Designing a minibinder for a bacterial Rrf2 family transcriptional regulator

Target sequence (possibly one domain of the regulator): MISRKTEYALKALTYLAKCHGRGPVLISDLATAENIPKKFLETILLALRKGNILKSRIGKGGGYQLAFSPGEITIGMVVRVLEGDFSPVQCLGKNGPGYLDECCDLESCGIKFVMLDVKSAISSVMDKTTLSDMIRRSQAAQLHRANTIDYSI

Starting binder sequence: PSNFSEEQKQIFGRYNWARGLGDDEDIEDAARELGMTEDELDRMAAEDEDAQEIFDRYLDRLMQ

Folding the sequences together gives this model.
């Protein structure tokens, strides 16, 4: 499950993707535009810069911008920077090292095989989906809603 | 800012962080602590080769 941090990060990255090529964006402007708590956004942007998804510019006209084009940044890259590896081993490992020590045969564990398949399915979707793809899907959904008769009962 | 002490490098980093935030009060406070004008600091940011490295080190420290 993605965190609230990752959800806000994707909102911030969507905004930066729409501004791509028009220079850096001030953190305060981004926070206002996307209605993100400023201190929370600061933490998110530092993590994304550390993960090389964003770059910063100093001095007059400084701020943040994407390090790559929106078509080059996948959702998988963002999630890994912010959440780390979400492998089936991590799911099992969250019960502590004692659980792994007590497991007699991890290579034949049915739970492990199912969780590897789940990881592969999740990774496949996230690693194929760029910021550009996400924006296109959002725009298509907005157009469909605008053309749909409202049955608000 | 190769002439800056380590303390001055920290304040320069904070100045540029505040610049990226758009936080006028923090910008003014950092400039005052350095005893320099915003124009002087922005010129250093644009012209000094080590300015970006000093800022990057500041950001890495914020992450810790």
């Amino acid at each position: 499950m993605i965190s609230r941090k990752t959800e806000y990060a994707l909102k911030a990255l969507t905004y930066l993707a729409k501004c791509h090529g028009r220079g850096p964006v001030l953190i305060s402007d981004l926070a206002t535009a996307e209605n993100i708590p400023k201190k929370f956004l600061e933490t998110i942007l530092l993590a994304l810069r550390k993960g090389n998804i964003l770059k910063s510019r100093i001095g007059k006209g400084g701020g943040y911008q994407l390090a790559f084009s929106p078509g080059e940044i996948t959702i998988g890259m963002v999630v890994r920077v912010l959440e780390g590896d979400f492998s089936p081993v991590q799911c099992l490992g969250k019960n502590g090292p004692g659980y792994l020590d007590e497991c007699c045969d991890l290579e034949s564990c049915g739970i492990k095989f199912v969780m590897l398949d789940v990881k592969s399915a999740i990774s496949s979707v996230m690693d194929k989906t760029t910021l550009s793809d996400m924006i296109r899907r959002s725009q298509a959904a907005q157009l469909h809603r605008a053309n749909t008769i409202d049955y608000s009962i | 800012p190769s002439n800056f002490s380590e303390e001055q490098k920290q304040i320069f980093g904070r100045y540029n962080w505040a610049r990226g935030l758009g936080d006028d009060e923090d910008i003014e406070d950092a400039a005052r602590e350095l005893g320099m004008t915003e124009d002087e600091l922005d010129r250093m940011a644009a012209e000094d080769e080590d300015a970006q490295e000093i800022f990057d080190r500041y950001l890495d420290r914020l992450m810790q």

All structures and binding outcomes here are computed predictions rather than measurements.

The binder's loop residue Asp23 grazes target Lys38. Is the D23N variant expected to be a stronger binder than the starting design, or a weaker one?

Prediction: Neither; it binds equivalently. Asn23 also just grazes Lys38, so the charge seems to matter little. Asp23 stays.

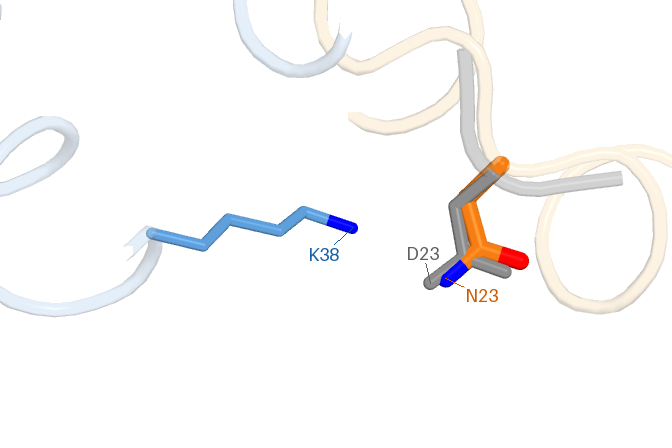
D23N near target Lys38, with the old side chain gray, the new one orange and the target blue. Throughout, dashed lines are the polar contacts of just the one model drawn; a bond that most other predictions lack is treated as absent in the text.

Binder Leu21, in helix 1, rests against target Ile27 and Glu42, and its backbone hydrogen-bonds to Ser28. Does the model find complex formation favoured or disfavoured by L21R?

Prediction: Favoured, and this becomes the working design. Arg21 keeps those contacts, though it approaches the like-charged Lys38. A long, polar side chain may suit acidic Glu42 better, but no salt bridge appears.

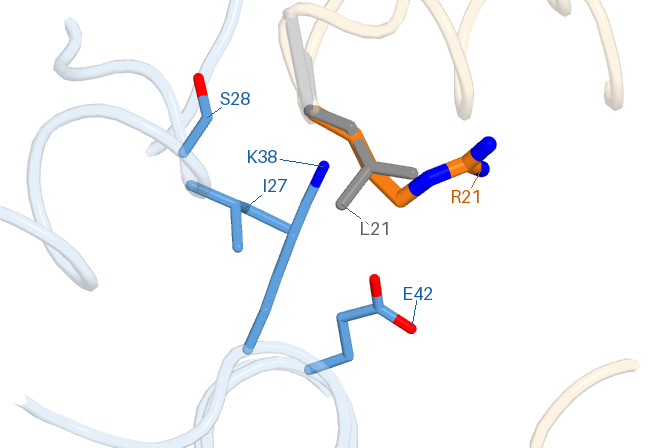
L21R with target Ile27, Ser28, Lys38 and Glu42.

Binder Trp17 covers target Ile27, Glu42, Leu46 and Tyr64, while Gly22 skims Leu26 and Ser28. What is the predicted binding outcome of W17M with G22I?

Prediction: No meaningful shift, so neither is kept. Met17 holds only Glu42, and Ile22 leans on Ser28. Losses and gains may cancel.

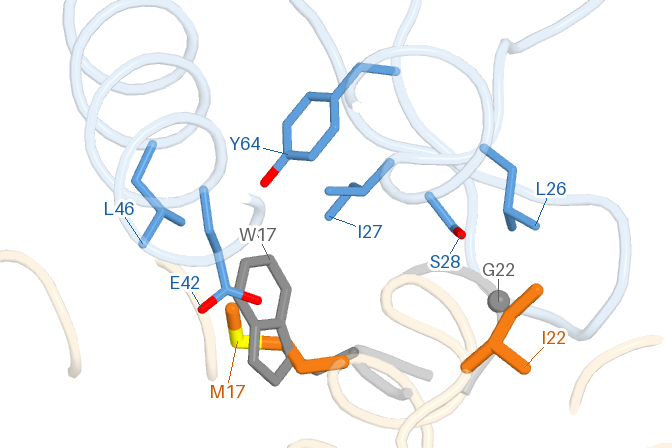
W17M and G22I with target Ile27, Ser28, Glu42 and Leu46.

Binder Leu59, in helix 4, lies against target Leu46 and Arg49. Would ordering L59S be expected to give me a better binder?

Prediction: No, an equivalent binder, and Leu59 stays. Ser59 hydrogen-bonds to Arg49, and binder Asp60 gains a salt bridge with target Lys50, perhaps offsetting the lost packing.

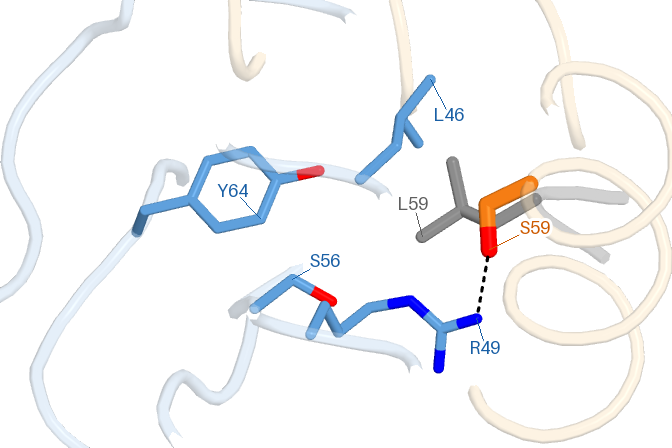
L59S with target Leu46 and Arg49.

One turn along, binder Leu62 also meets target Leu46. Does L62V make a stronger or a weaker predicted binder?

Prediction: A weaker one, so it is dropped. Val62 has no lasting target contact, probably because it is too short to reach Leu46.

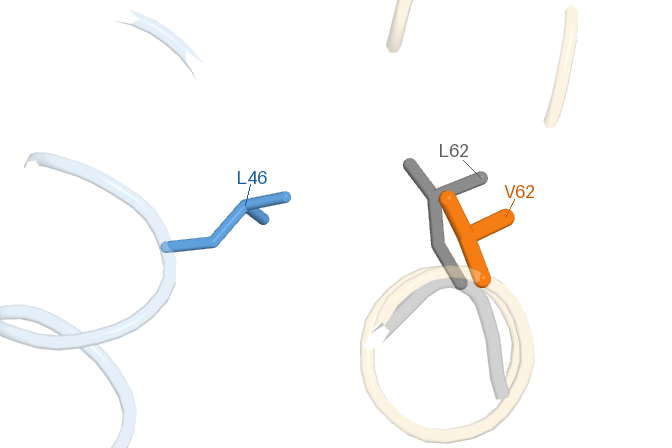
L62V with target Leu46.

Binder Asn16 sits against target Ile58 and hydrogen-bonds to the backbone of Gly59. Is modelled complex formation favoured or disfavoured by N16L?

Prediction: Strongly disfavoured, and Asn16 stays. Leu16 still touches Ile58, but its side chain cannot hydrogen-bond. Farther off, binder Leu62 and Met63 lose target Leu46 and Ala47, respectively, suggesting a disturbance wider than one bond.

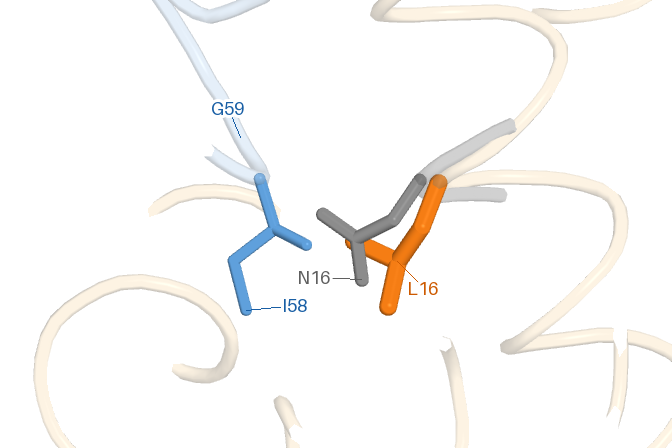
N16L with target Ile58 and Gly59.

Binder Gly20 forms a backbone hydrogen bond with target Ile27. What is the computed binding outcome of G20M?

Prediction: An improvement, and the new working design. Met20 keeps that bond and nestles against Ile27, Gly63 and Tyr64, probably filling space that glycine leaves empty. Binder Phe12 and Gln52 gain contacts with target Ile58 and Ser56, respectively, although Asn16 loses its bond to Gly59.

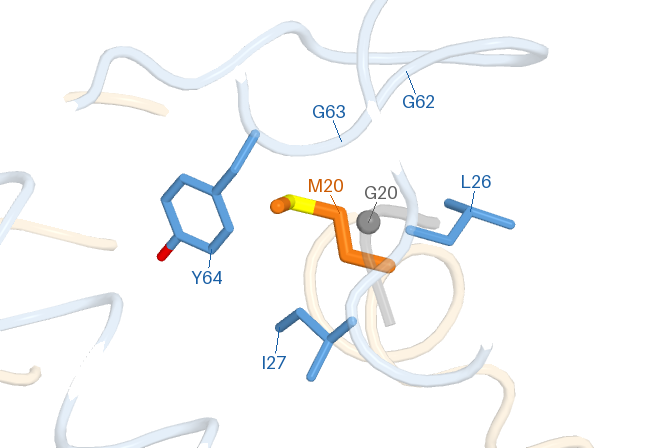
G20M with target Ile27, Gly63 and Tyr64.

Binder Arg21 now touches target Glu42, bonds to Lys38 through its backbone and lies near Lys39; Asp23 has no stable contact. Would ordering R21K with D23E give me a better predicted binder?

Prediction: No, an equivalent one, and neither is kept. Lys21 adds a backbone bond to Ser28 but leaves Glu42. Glu23 pairs with Lys38 yet approaches the like-charged Glu42, so the effects may balance.

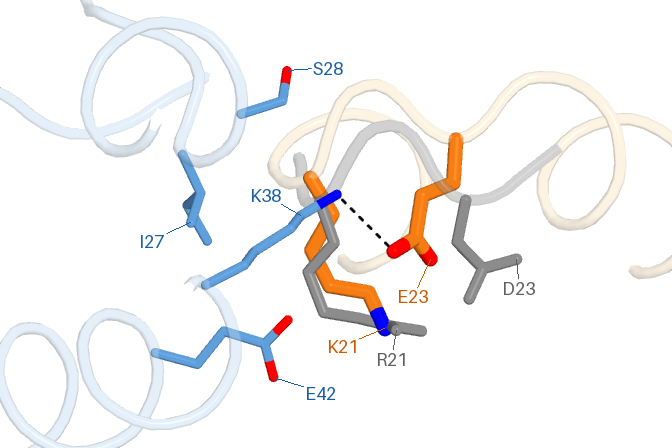
R21K and D23E with target Ser28, Lys38 and Glu42.

Binder Met20 lies among target Ile27, Gly63 and Tyr64. Is M20Y expected to bind more strongly than the working design, or more weakly?

Prediction: Neither; it binds equivalently, and Met20 stays. Tyr20 also reaches Leu26, Ser56 and Arg57, and hydrogen-bonds to the backbones of Arg57 and Gly63. The site evidently accepts a ring, but the extra contacts bring no computed gain.

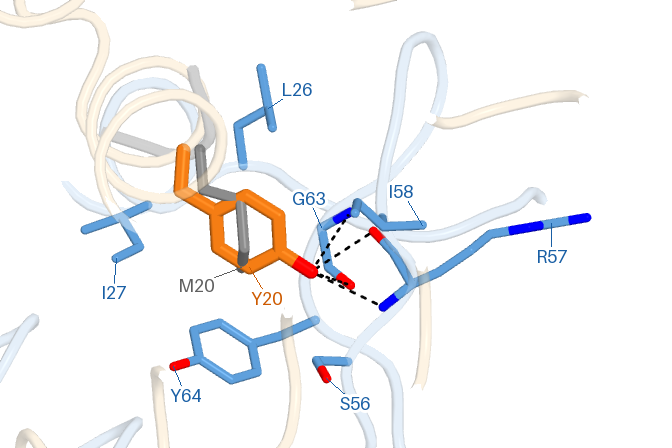
M20Y with target Leu26, Ile27, Ser56, Arg57, Gly63 and Tyr64.

Binder Arg21 lays its side chain against target Glu42. Is predicted complex formation favoured or disfavoured by R21A?

Prediction: Disfavoured, so Arg21 stays. Ala21 keeps the backbone bond to Lys38 but loses Glu42. Since lysine also left Glu42 without penalty alongside D23E, the cause may be the broader loss of a long, polar side chain.

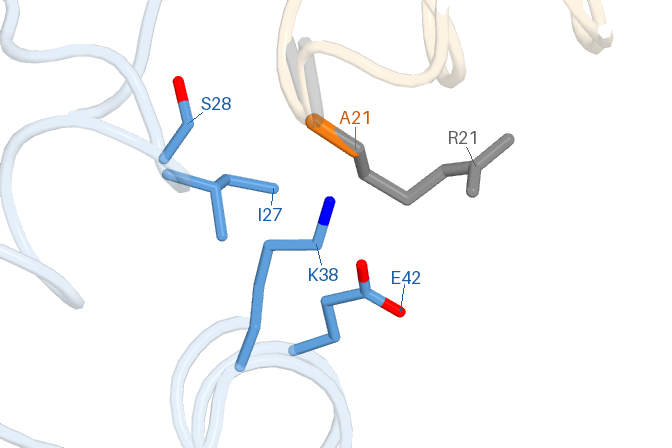
R21A with target Lys38 and Glu42.

Binder Asp23 has no consistent partner on the target. What binding outcome is expected from D23L?

Prediction: No meaningful shift, and it is set aside. Leu23 only brushes target Lys38, so this position looks peripheral.

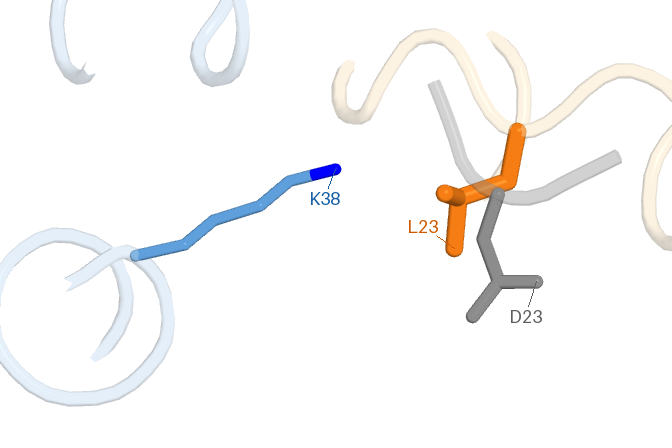
D23L near target Lys38.

Binder Ser2, in the N-terminal loop, makes no lasting target contact. Would ordering S2G give me a better binder, according to the model?

Prediction: No, an equivalent one. Gly2 also stays clear of the target, which likely explains the result. Ser2 remains.

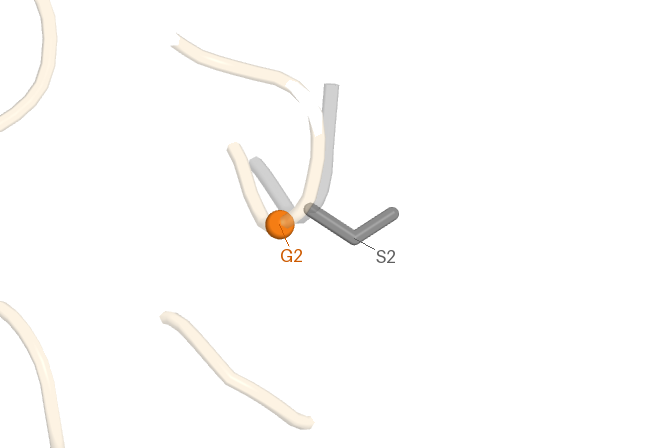
S2G, with no target residue close enough to draw.

Binder Arg19 lightly touches target Leu26 and Lys60. Is R19Q a stronger or a weaker predicted binder?

Prediction: Neither; it binds equivalently, and Arg19 stays. Gln19 settles against Lys60, but removing a positive charge beside that lysine apparently counts for little.

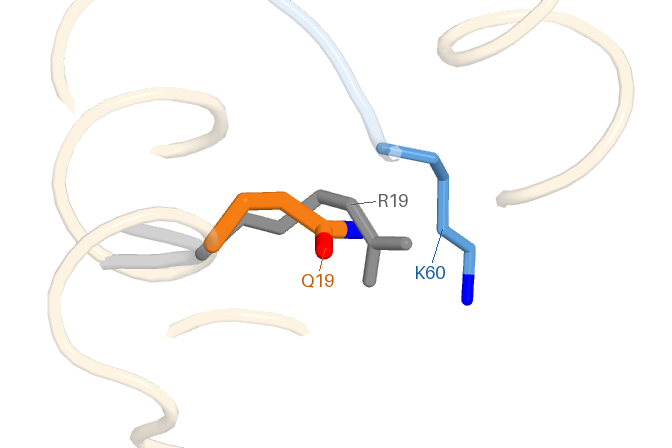
R19Q with target Lys60.

Binder Asp60, in helix 4, forms a salt bridge with target Arg49. Is computed complex formation favoured or disfavoured by D60Q?

Prediction: Disfavoured, so it is dropped. Neutral Gln60 holds no target residue, and the lost charge pairing is the likely cause.

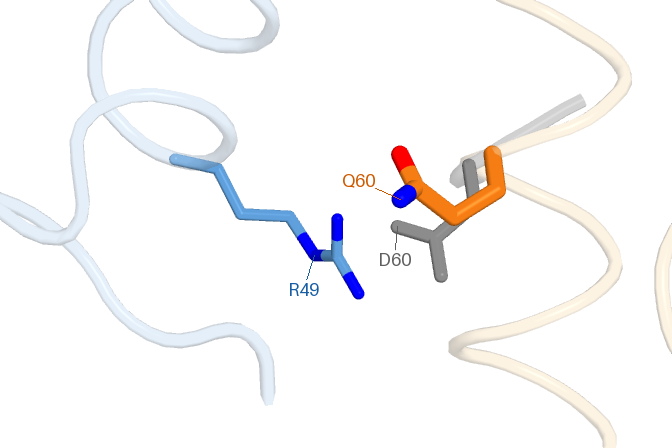
D60Q with target Arg49.

Binder Met20 contacts target Ile27, Gly63 and Tyr64, and Arg21 contacts Lys38 and Glu42. What is the modelled binding outcome of M20T with R21H?

Prediction: No meaningful shift, and neither is kept. Thr20 retains the backbone bond to Ile27 but packs only against Gly63. His21 touches Ile27, Lys38 and Glu42 and hydrogen-bonds to Glu42, possibly compensating.

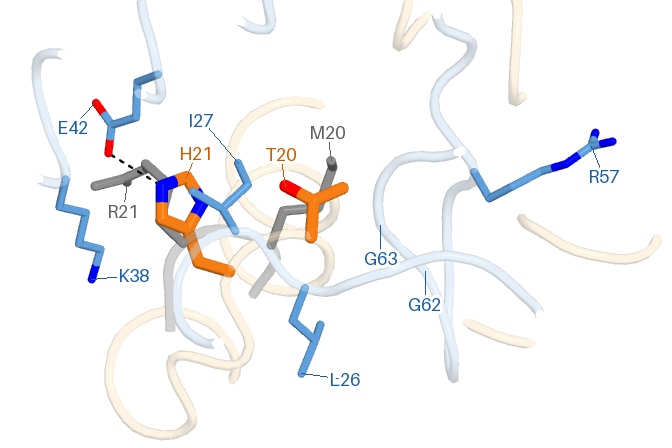
M20T and R21H with target Ile27, Lys38, Glu42 and Gly63.

Binder Leu59 meets target Leu46 and Arg49, and Met63 meets Leu46, Ala47 and Lys50. Would ordering L59Y with M63W be predicted to give me a better binder?

Prediction: No, a much worse one, and both are discarded. The rings touch the same residues as before, so those contacts do not explain the drop. Their bulk may crowd the target helix, though neither can be blamed individually.

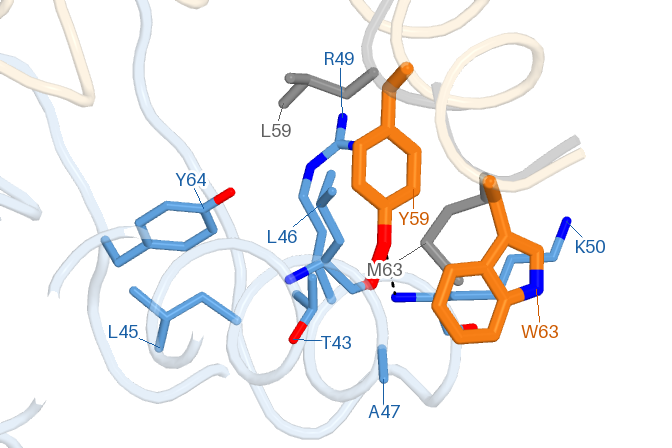
L59Y and M63W with target Leu46, Ala47, Arg49 and Lys50.

Binder Asp56 forms a salt bridge and a backbone bond with target Arg49, and hydrogen-bonds to target Ser56. Is D56E expected to bind more strongly or more weakly?

Prediction: Neither; it binds equivalently, and Asp56 stays. Glu56 keeps the salt bridge and the bond to Ser56, suggesting that either acid serves.

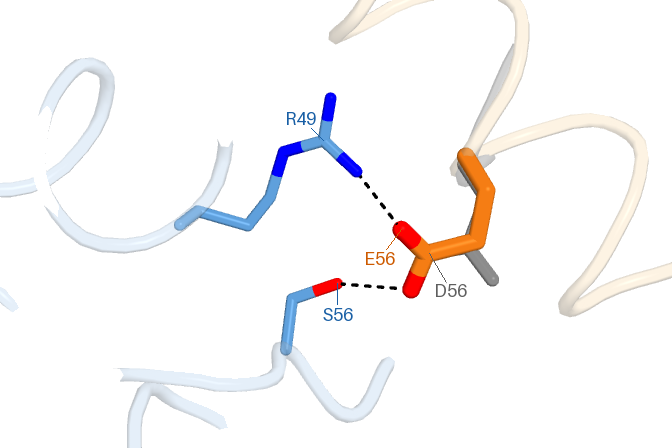
D56E with target Arg49 and Ser56.

Binder Trp17 lies against target Ile27, Glu42 and Leu46, and Met63 against Leu46, Ala47 and Lys50. Is predicted complex formation favoured or disfavoured by W17Y with M63A?

Prediction: Favoured, and both are kept. Tyr17 gives up Leu46, keeps Ile27 and Glu42, and adds a hydrogen bond to Glu42. Ala63 touches only Lys50, and binder Met20 gains a backbone bond with target Ser28. The new bonds or the reduced bulk could help, but the mutations' effects cannot be separated.

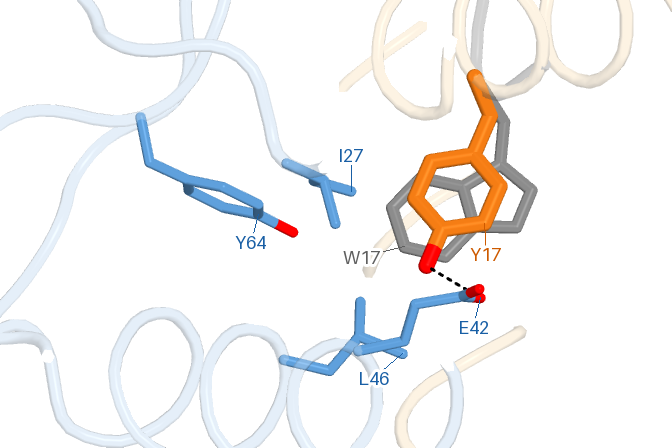
W17Y with target Ile27, Glu42, Leu46 and Tyr64.

The best design carries W17Y, G20M, L21R and M63A, and is predicted to bind far better than the starting design, with a confidently modelled interface.

Final binder sequence: PSNFSEEQKQIFGRYNYARMRGDDEDIEDAARELGMTEDELDRMAAEDEDAQEIFDRYLDRLAQ

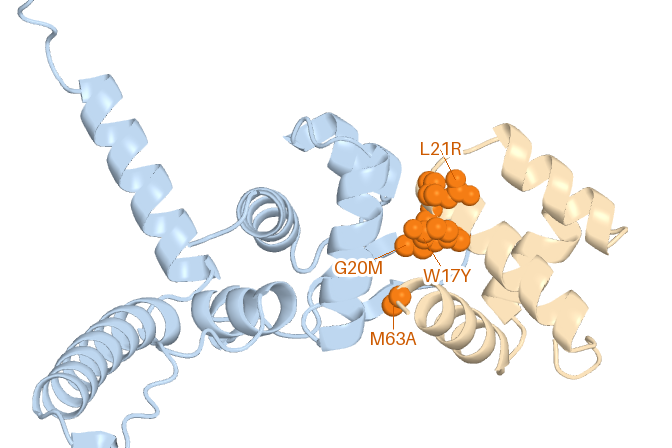
The final complex, with the target pale blue, the binder pale orange and the mutated side chains as orange spheres.

What does this target want from a binder? In binder helix 1, the predictions favour asparagine over leucine at position 16, beside target Ile58, which binder Phe12, Ala45, Gln52 and Phe55 also contact. At position 20 they favour methionine or tyrosine against target Ile27, Gly63 and Tyr64, with backbone bonding to Ile27. At 21 they favour a sizeable polar residue such as arginine near target Glu42. Tyrosine at 17 bonds to that same glutamate, though its predicted gain is seen only together with alanine at 63.

In binder helix 4, the predictions favour acids at 56 and 60 facing target Arg49, and leucine at 62 reaching target Leu46. Position 59 accepts leucine or serine, while the mutations tried at 2, 19 and 23 make little difference. The changes to avoid are leucine at 16, alanine at 21, neutral glutamine at 60, valine at 62, and bulky aromatics at 59 and 63 together.